Designing a nanobody against a Lachnospiraceae acyl-CoA thioesterase

The target is an acyl-CoA thioesterase from Lachnospiraceae, possibly one domain of it: MAEDRFGGKYKTVQDSYTECTHCVLSSDINGTGRLFGGRMMEMMDQAAGICAMRHCGGPVTTAAVDNLQFKRGASINDIVVAVGHITYVGNKSMEIRVDVYVEDLKSGMRYVMNRAYFTEVATDSQGNPISVPYGLKLETEAQKAEWEGALQRKEMAKQRRKAGY

The starting nanobody, numbered sequentially along its chain, is: QVQLQESGGGLVQAGGSLRLSCAVSGSIFSLNVMGWYRQAPGKQREFVASIKSTGIIYYRDSVKGRFTISRDNAKNTVYLQMNSLKPEDTAVYYCNAFQIDYPEDDDPYVYWGQGTQVTVSS

The predicted pose of the binder on its target:
């Protein structure tokens, strides 16, 4: 009987769930008065990194990002929330879905701005990739569907790489 | 096969500047992350700076504001501009890169250069 490579060590999706809240500052704004796309990517990378670190208990680095279509922008003084949750655990990598919202301060309602999937690699303190020490416990049908989506994204990324993208 | 070659190290007085270069050969596609680490005698290798293919940059706190990492995709080269050098910056500086290959083994490819010595005299 093959051993479970995680030795029974598993974490839930909720265990690493991450929210990062930002107020859009004047330094974050492009010439049209909207949140600068590069700044938004930094916010998303931070949320993905924290989420991955919580899952693996150590340092990570972002190796890839798969973007979805941009839905709306944000302006100065808007509240932007980047929400990360883990969708997949591989050998030395994890996939984190990051959703970005603009928050309406009066209602507390959140409106989708963007979504991306981050591939995070677990590392040691010297920068070498290491095996992820915890598996992912899938507790809902939605989480199982997200795992399957991650496998599809990985296959698509392989096809793009073969084609030179 | 990917190979990394550092250059630009040397001896410099405190307060001086150096520019390290890391030339990448053998890569047929973009490397996901490139960066610099350093190792002083008797210490473990430590992170200095990284630049991701997305343009996102991170620095070790002790070098932020003094060092600048940049990437020239046309030359397939990563640079580390080091200003206001201090004796504690003395170390061998290593270039590194990550590449993930999906989906066969989910193991990243990690590449390291051989290092270049930076010595900052007081």
């Amino acid at each position: 009987m093959a051993e479970d490579r995680f030795g029974g060590k598993y974490k839930t999706v909720q265990d690493s769930y991450t929210e990062c809240t930002h107020c859009v500052l004047s330094s974050d704004i492009n010439g049209t008065g909207r949140l600068f796309g590069g700044r938004m990517m930094e916010m998303m990378d931070q949320a993905a990194g924290i989420c991955a670190m919580r899952h693996c208990g150590g340092p990570v680095t972002t190796a890839a990002v798969d973007n979805l279509q941009f839905k709306r922008g944000a302006s100065i003084n808007d509240i932007v929330v980047a929400v990360g949750h883990i969708t997949y655990v591989g050998n030395k990598s994890m996939e984190i879905r990051v959703d970005v919202y603009v928050e309406d301060l009066k209602s507390g309602m959140r409106y989708v701005m963007n979504r991306a999937y981050f591939t995070e690699v677990a590392t040691d303190s010297q920068g070498n990739p290491i095996s992820v020490p915890y598996g992912l416990k899938l507790e809902t049908e939605a989480q199982k569907a997200e795992w399957e989506g991650a496998l599809q994204r990985k296959e698509m990324a392989k096809q793009r790489r073969k084609a030179g993208y | 096969q990917v190979q990394l070659q550092e250059s630009g190290g040397g001896l410099v007085q405190a307060g001086g500047s150096l520019r390290l270069s890391c030339a990448v050969s053998g890569s047929i596609f973009s490397l996901n992350v490139m960066g610099w680490y350093r190792q002083a005698p008797g210490k473990q290798r430590e992170f200095v700076a990284s630049i991701k293919s997305t343009g996102i940059i991170y620095y070790r706190d002790s070098v932020k504001g003094r060092f600048t990492i940049s990437r020239d995709n046309a030359k397939n080269t990563v640079y580390l501009q080091m200003n206001s050098l201090k004796p504690e910056d003395t170390a061998v500086y290593y270039c590194n890169a990550f590449q993930i290959d999906y989906p066969e083994d989910d193991d990243p490819y990690v590449y390291w250069g051989q290092g270049t010595q930076v010595t900052v005299s007081s």

All the structures and outcomes here come from a model's predictions, and none from an experiment.

What does Y102→F do in the binder's CDR3 loop? By the model, it leaves binding about as likely as before, so the starting sequence remains the working design. Tyrosine hydrogen-bonds to the target's T119 and rests against T119, K154 and A157. Phenylalanine, lacking the hydroxyl, lies against target R161 instead. Meanwhile binder T54 meets target M41 and binder D106 hydrogen-bonds to the backbone of target K92, which may offset the loss.

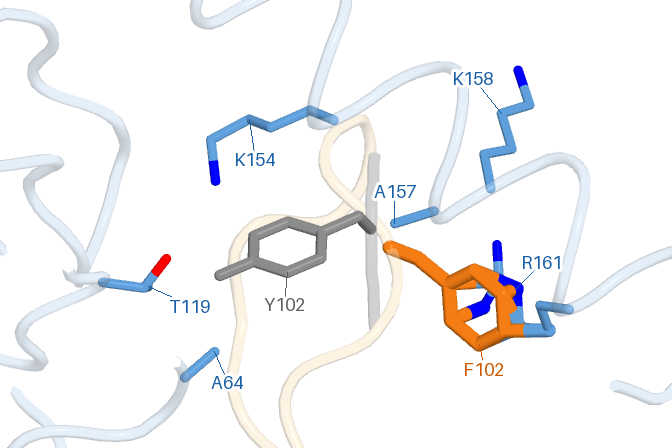
Y102→F is shown with the old side chain in gray, the new one in orange and target residues, including T119, K154, A157 and R161, in blue. Here and below, any dashes link polar atoms that lie close in one sampled model; the text goes by what most predictions agree on, which may be fewer bonds.

How does P108→T, further along CDR3, fare? The model finds this variant less likely to bind, and proline stays. Its ring nestles against the target's K92, V121 and P129, whereas the threonine variant has no reliable placement. A hydroxyl may be unwelcome on this largely nonpolar patch.

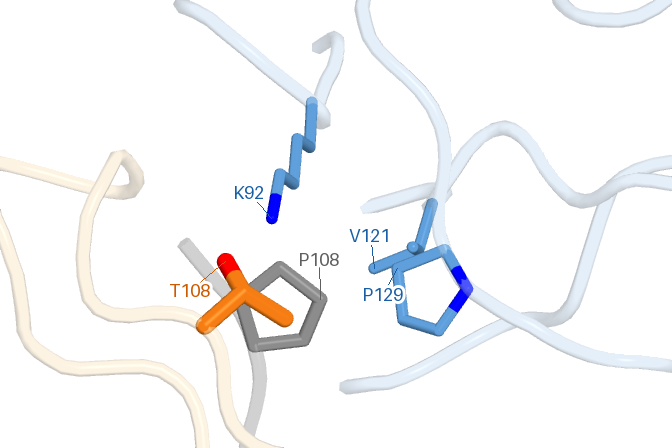
P108→T is shown beside target K92, V121 and P129.

What about K52→G in CDR2? Predicted binding becomes less likely, and the swap is dropped. Lysine forms a salt bridge with target D45 and both touches and hydrogen-bonds to target T62. With glycine the model cannot settle on a pose, perhaps because nothing fills the space the side chain leaves.

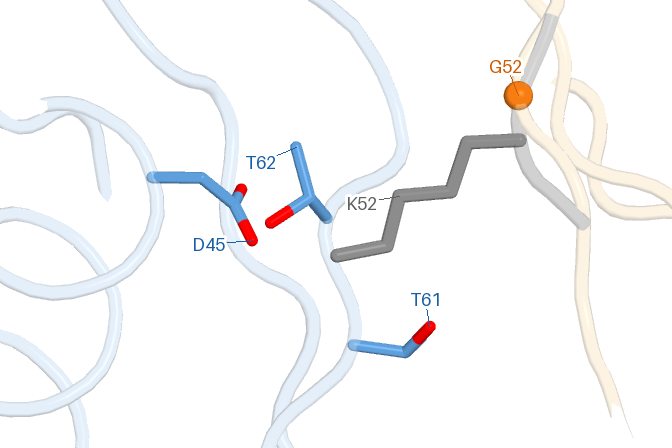
K52→G is shown with target D45, T61 and T62.

What happens with D101→Y in CDR3? The design is less likely to bind, by the model, so aspartate remains. It pairs with the positive R161 on a target helix, a salt bridge that neutral tyrosine cannot make. That loss may be the cause, though the variant's position is too uncertain to read new contacts.

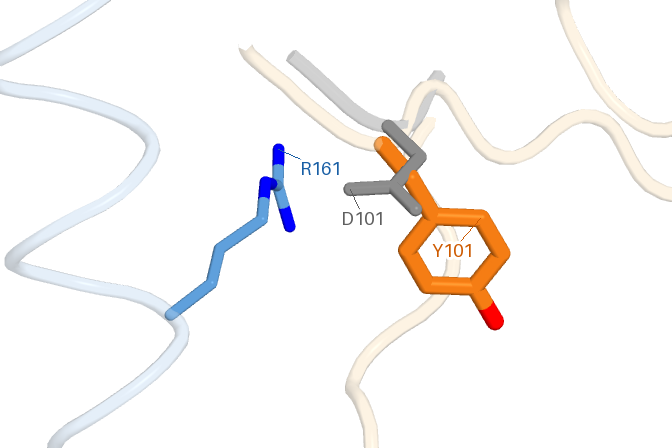
D101→Y is shown next to target R161.

Does F29→S in CDR1 change anything? The modelled chance of binding hardly moves, and the working design keeps F29. The ring leans on target R161, while serine finds no lasting partner, and binder Y58 also stops resting against target D45. The aromatic contact appears dispensable here.

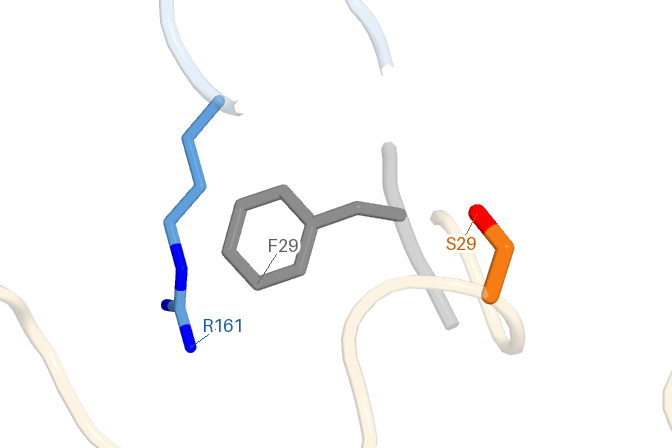
F29→S is shown near target R161.

What comes of K52→L in CDR2? The model makes this design more likely to bind, and it becomes the working design. Leucine gives up lysine's polar bonds to target D45 and T62 and settles against A63 and A64 on a target strand. Nearby, binder I56 reaches target V65 and binder Y58 reaches target T62, although binder D106 loses its salt bridge to target K154. Since glycine fares poorly, the benefit probably comes from a nonpolar side chain fitting this surface, and not simply from removing a charge.

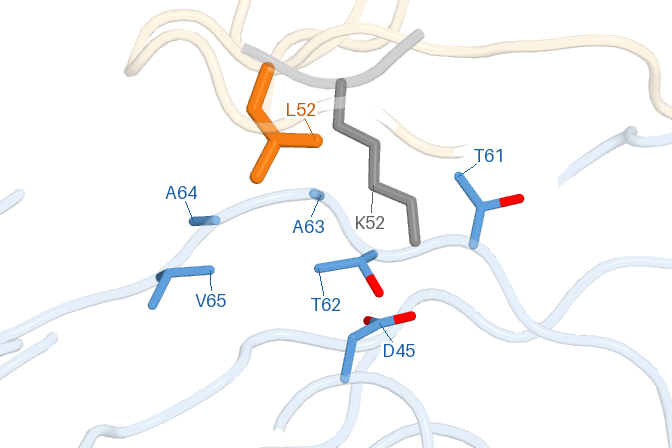
K52→L is shown with target D45 and the stretch from T61 to V65.

How does the design respond to I100→S in CDR3? It is far less likely to bind, by the model, and isoleucine is retained. I100 sits against target A63, on the same strand as binder L52. The serine variant cannot be placed with confidence, suggesting that a small polar group covers this spot poorly.

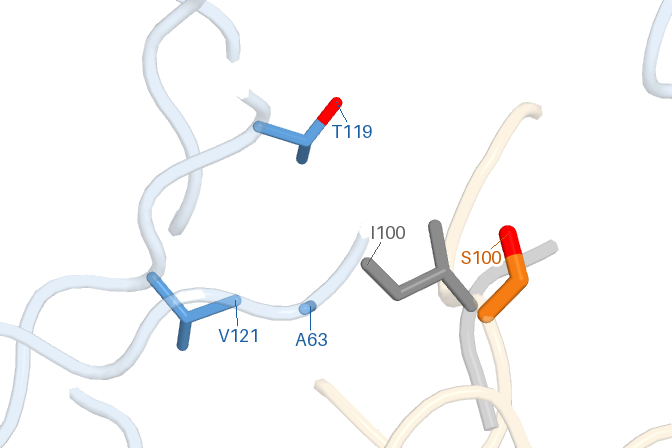
I100→S, laid onto the earlier design's pose, is shown with target A63, T119 and V121.

What does L52→P do in CDR2? It makes binding less likely in the model, so leucine stays. Proline has no persistent hold on the target where leucine touches A63 and A64. Binder I56 shifts from target V65 to E42 and D45, and binder Y58 and P103 lose target T62 and K158 respectively, though binder F98 gains target T123. Proline's short, constrained ring may both fall short of the strand and reshape the loop.

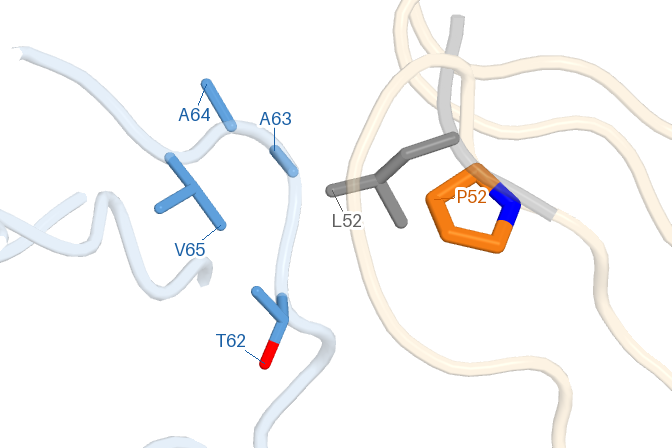
L52→P is shown beside target T62, A63, A64 and V65.

And I100→Y in CDR3? Binding is predicted to be far less likely, and the swap is discarded. Isoleucine's contact with target A63 gives way to an unresolved pose. With both small serine and bulky tyrosine faring badly, the site seems to need a medium-sized hydrophobic side chain.

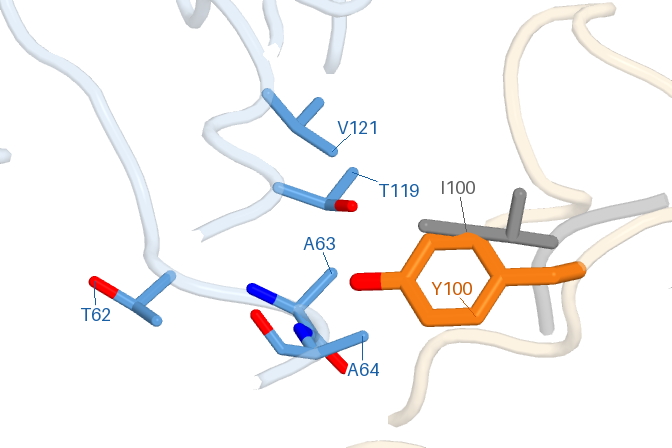
I100→Y, laid onto the earlier design's pose, is shown with target T62, A63, A64, T119 and V121.

What follows from D101→V next door? By the model, the variant is far less likely to bind, leaving the working design unchanged. Valine cannot reproduce aspartate's salt bridge to target R161, and no dependable pose emerges. Lost charge is a plausible cause shared with tyrosine, but the contacts do not explain why this drop is larger.

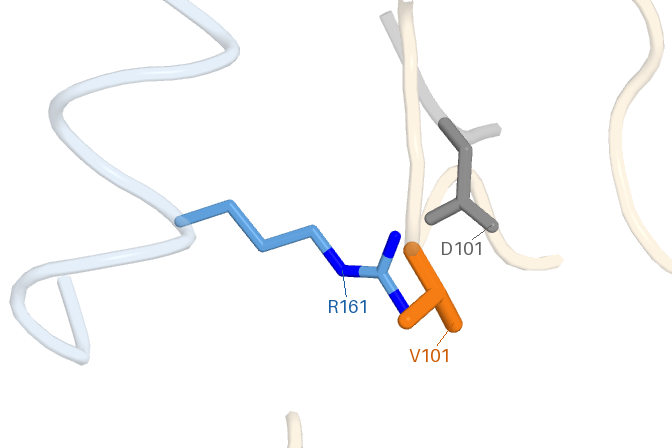
D101→V, laid onto the earlier design's pose, is shown with target R161.

How does P108→V fare in CDR3? The design is more likely to bind, by the model, and V108 joins L52 in the working design. Valine touches the same target residues as proline: K92, V121 and P129. Elsewhere, binder R45 gains a backbone hydrogen bond with target Q126, and binder F98 meets target T123. Valine resembles threonine in shape but has a methyl in place of the hydroxyl, so their opposite outcomes suggest a nonpolar preference, although they are tested on different working designs.

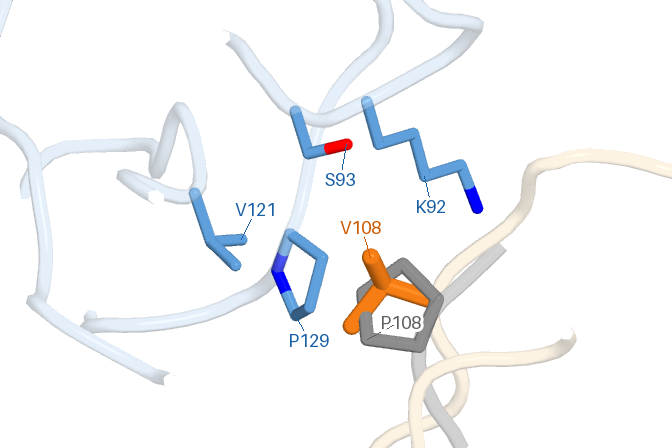
P108→V is shown among target K92, S93, V121 and P129.

What is the effect of D101→W in CDR3? The model rates binding as less likely, and aspartate is kept. In this working design D101 only grazes target R161, and tryptophan makes no consistent contact at all. Every replacement tried here removes a negative charge and adds hydrophobic bulk, so aspartate may matter through general electrostatic attraction or loop shape as well as any direct salt bridge.

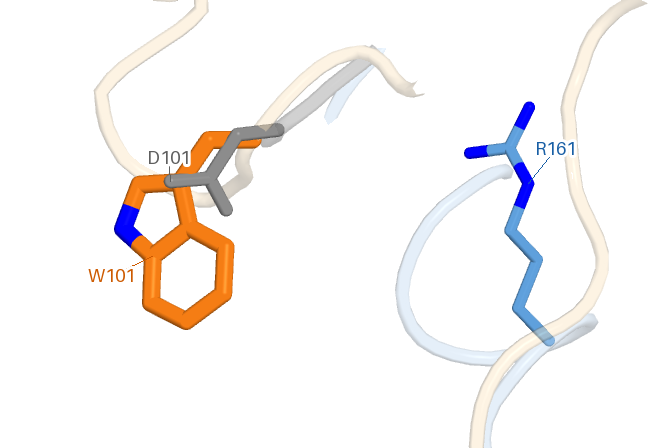
D101→W is shown near target R161.

What about Y58→L in CDR2? This swap makes predicted binding more likely and is carried forward. Leucine lies against target D45 and T62, just as tyrosine does. Around it, binder N32, L52 and K64 gain contact with target A63, V65 and E42 respectively. Binder Y37 and L52 part from target G127 and T62, and binder R45 loses its hydrogen bond to target Q126. The smaller side chain may let the nanobody sit a little differently along the strand.

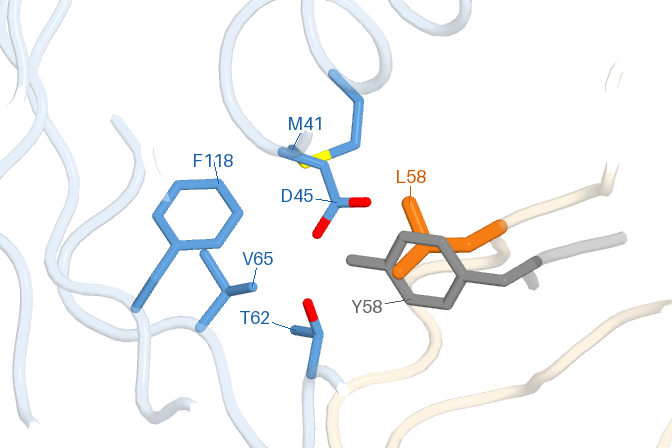
Y58→L is shown with target M41, D45, T62, V65 and F118.

What does P103→D do in CDR3? Binding becomes more likely, by the model, and D103 enters the working design. Proline has no stable target contact, while aspartate forms a salt bridge with K158 on a target helix. Binder D105 also gains a salt bridge to target R5 and a hydrogen bond to target Y88, and binder D106 bonds backbone to backbone with target K92. Binder Y102 and D106 lose their contacts with target K154 and G90 respectively. Both the matched charge and a loop freed from proline's constraint could contribute.

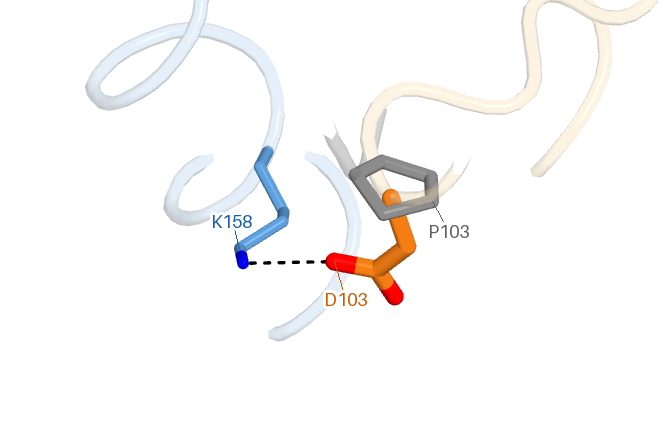
P103→D is shown beside target K158.

How does V33→A in CDR1 turn out? The model finds it about as likely to bind, so valine stays. Either side chain touches target A63. Binder I100 and V110 pick up target T119 and N128, while binder N32 loses target A63 and binder F98 loses target V121 and T123. These shifts seem to cancel out.

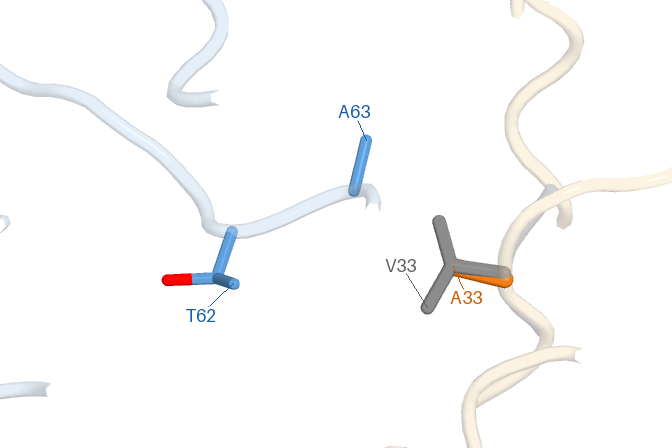
V33→A is shown with target T62 and A63.

What happens with S30→A in the same loop? The predicted chance of binding is essentially unchanged, and serine is retained. Both residues make a backbone hydrogen bond with target R161, which would explain why the hydroxyl matters little.

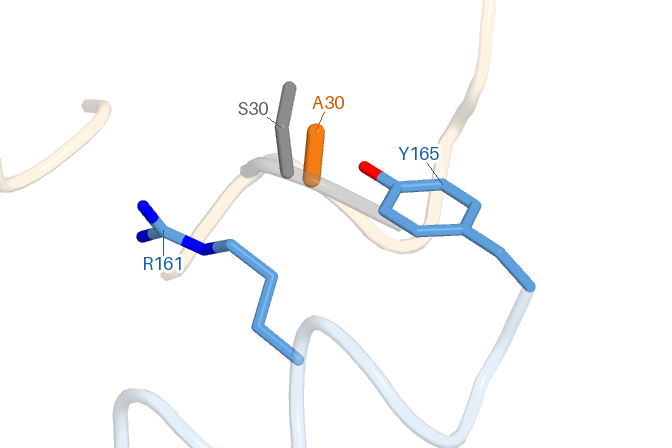
S30→A is shown near target R161 and Y165.

And V33→S, also in CDR1? By the model, binding is about as likely as before, and the working design stands. Serine only brushes target T62 and A63, where valine rests on A63, and the surrounding contacts shift just as they do with alanine. This position appears tolerant of smaller side chains, polar or not.

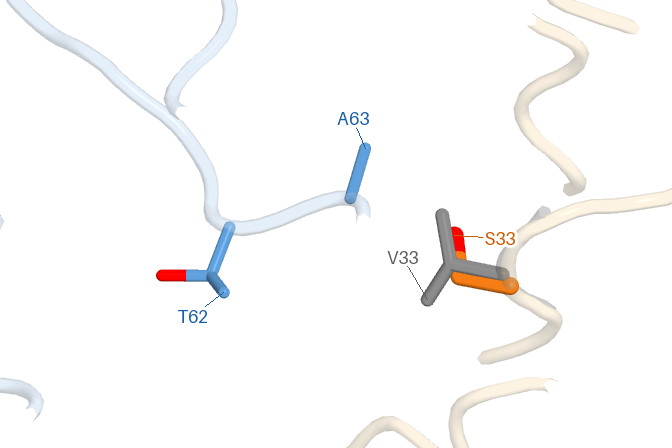
V33→S is shown beside target T62 and A63.

The best design overall is K52→L + Y58→L + P103→D + P108→V. It is far more likely to bind than the starting nanobody, by the model, and its interface is predicted with confidence.

Its sequence is: QVQLQESGGGLVQAGGSLRLSCAVSGSIFSLNVMGWYRQAPGKQREFVASILSTGIILYRDSVKGRFTISRDNAKNTVYLQMNSLKPEDTAVYYCNAFQIDYDEDDDVYVYWGQGTQVTVSS

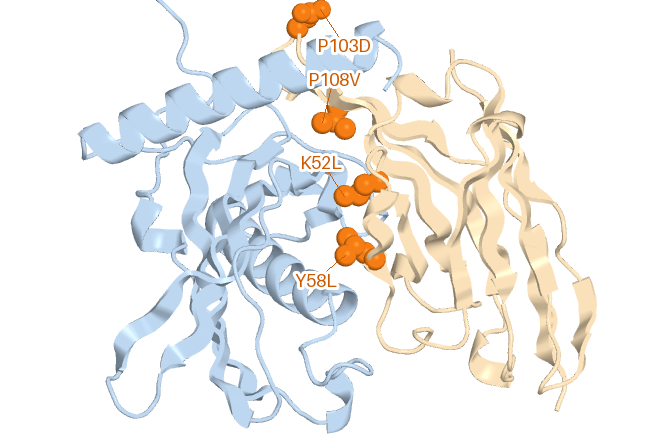
The whole final complex is shown with the target in pale blue, the binder in pale orange and the side chains that differ from the start as orange spheres.

Against this target, the predictions favor medium-sized hydrophobic side chains over the strands. Binder L52 covers target T62 to V65, binder L58 lies against target D45 and T62, and binder V108 meets target K92, V121 and P129. Isoleucine is strongly favored over serine or tyrosine at binder position 100, although its final contact, a backbone hydrogen bond with target R161, does not explain why. Binder I56, F98, V110 and W112 extend the packed surface, but no trial tests them.

Toward the target's positive residues, the predictions favor an acidic CDR3. Aspartate is preferred at binder position 101, near target R161, and at 103, opposite target K158. The untested binder residues D105, D106 and D107 pair with target R5, K154 and K92 respectively. Binder positions 29, 30, 33 and 102 accept the swaps tried with little change. What the predictions advise against in the binder is glycine or proline at 52, threonine at 108, a small polar or bulky aromatic residue at 100, and an uncharged, hydrophobic replacement for D101.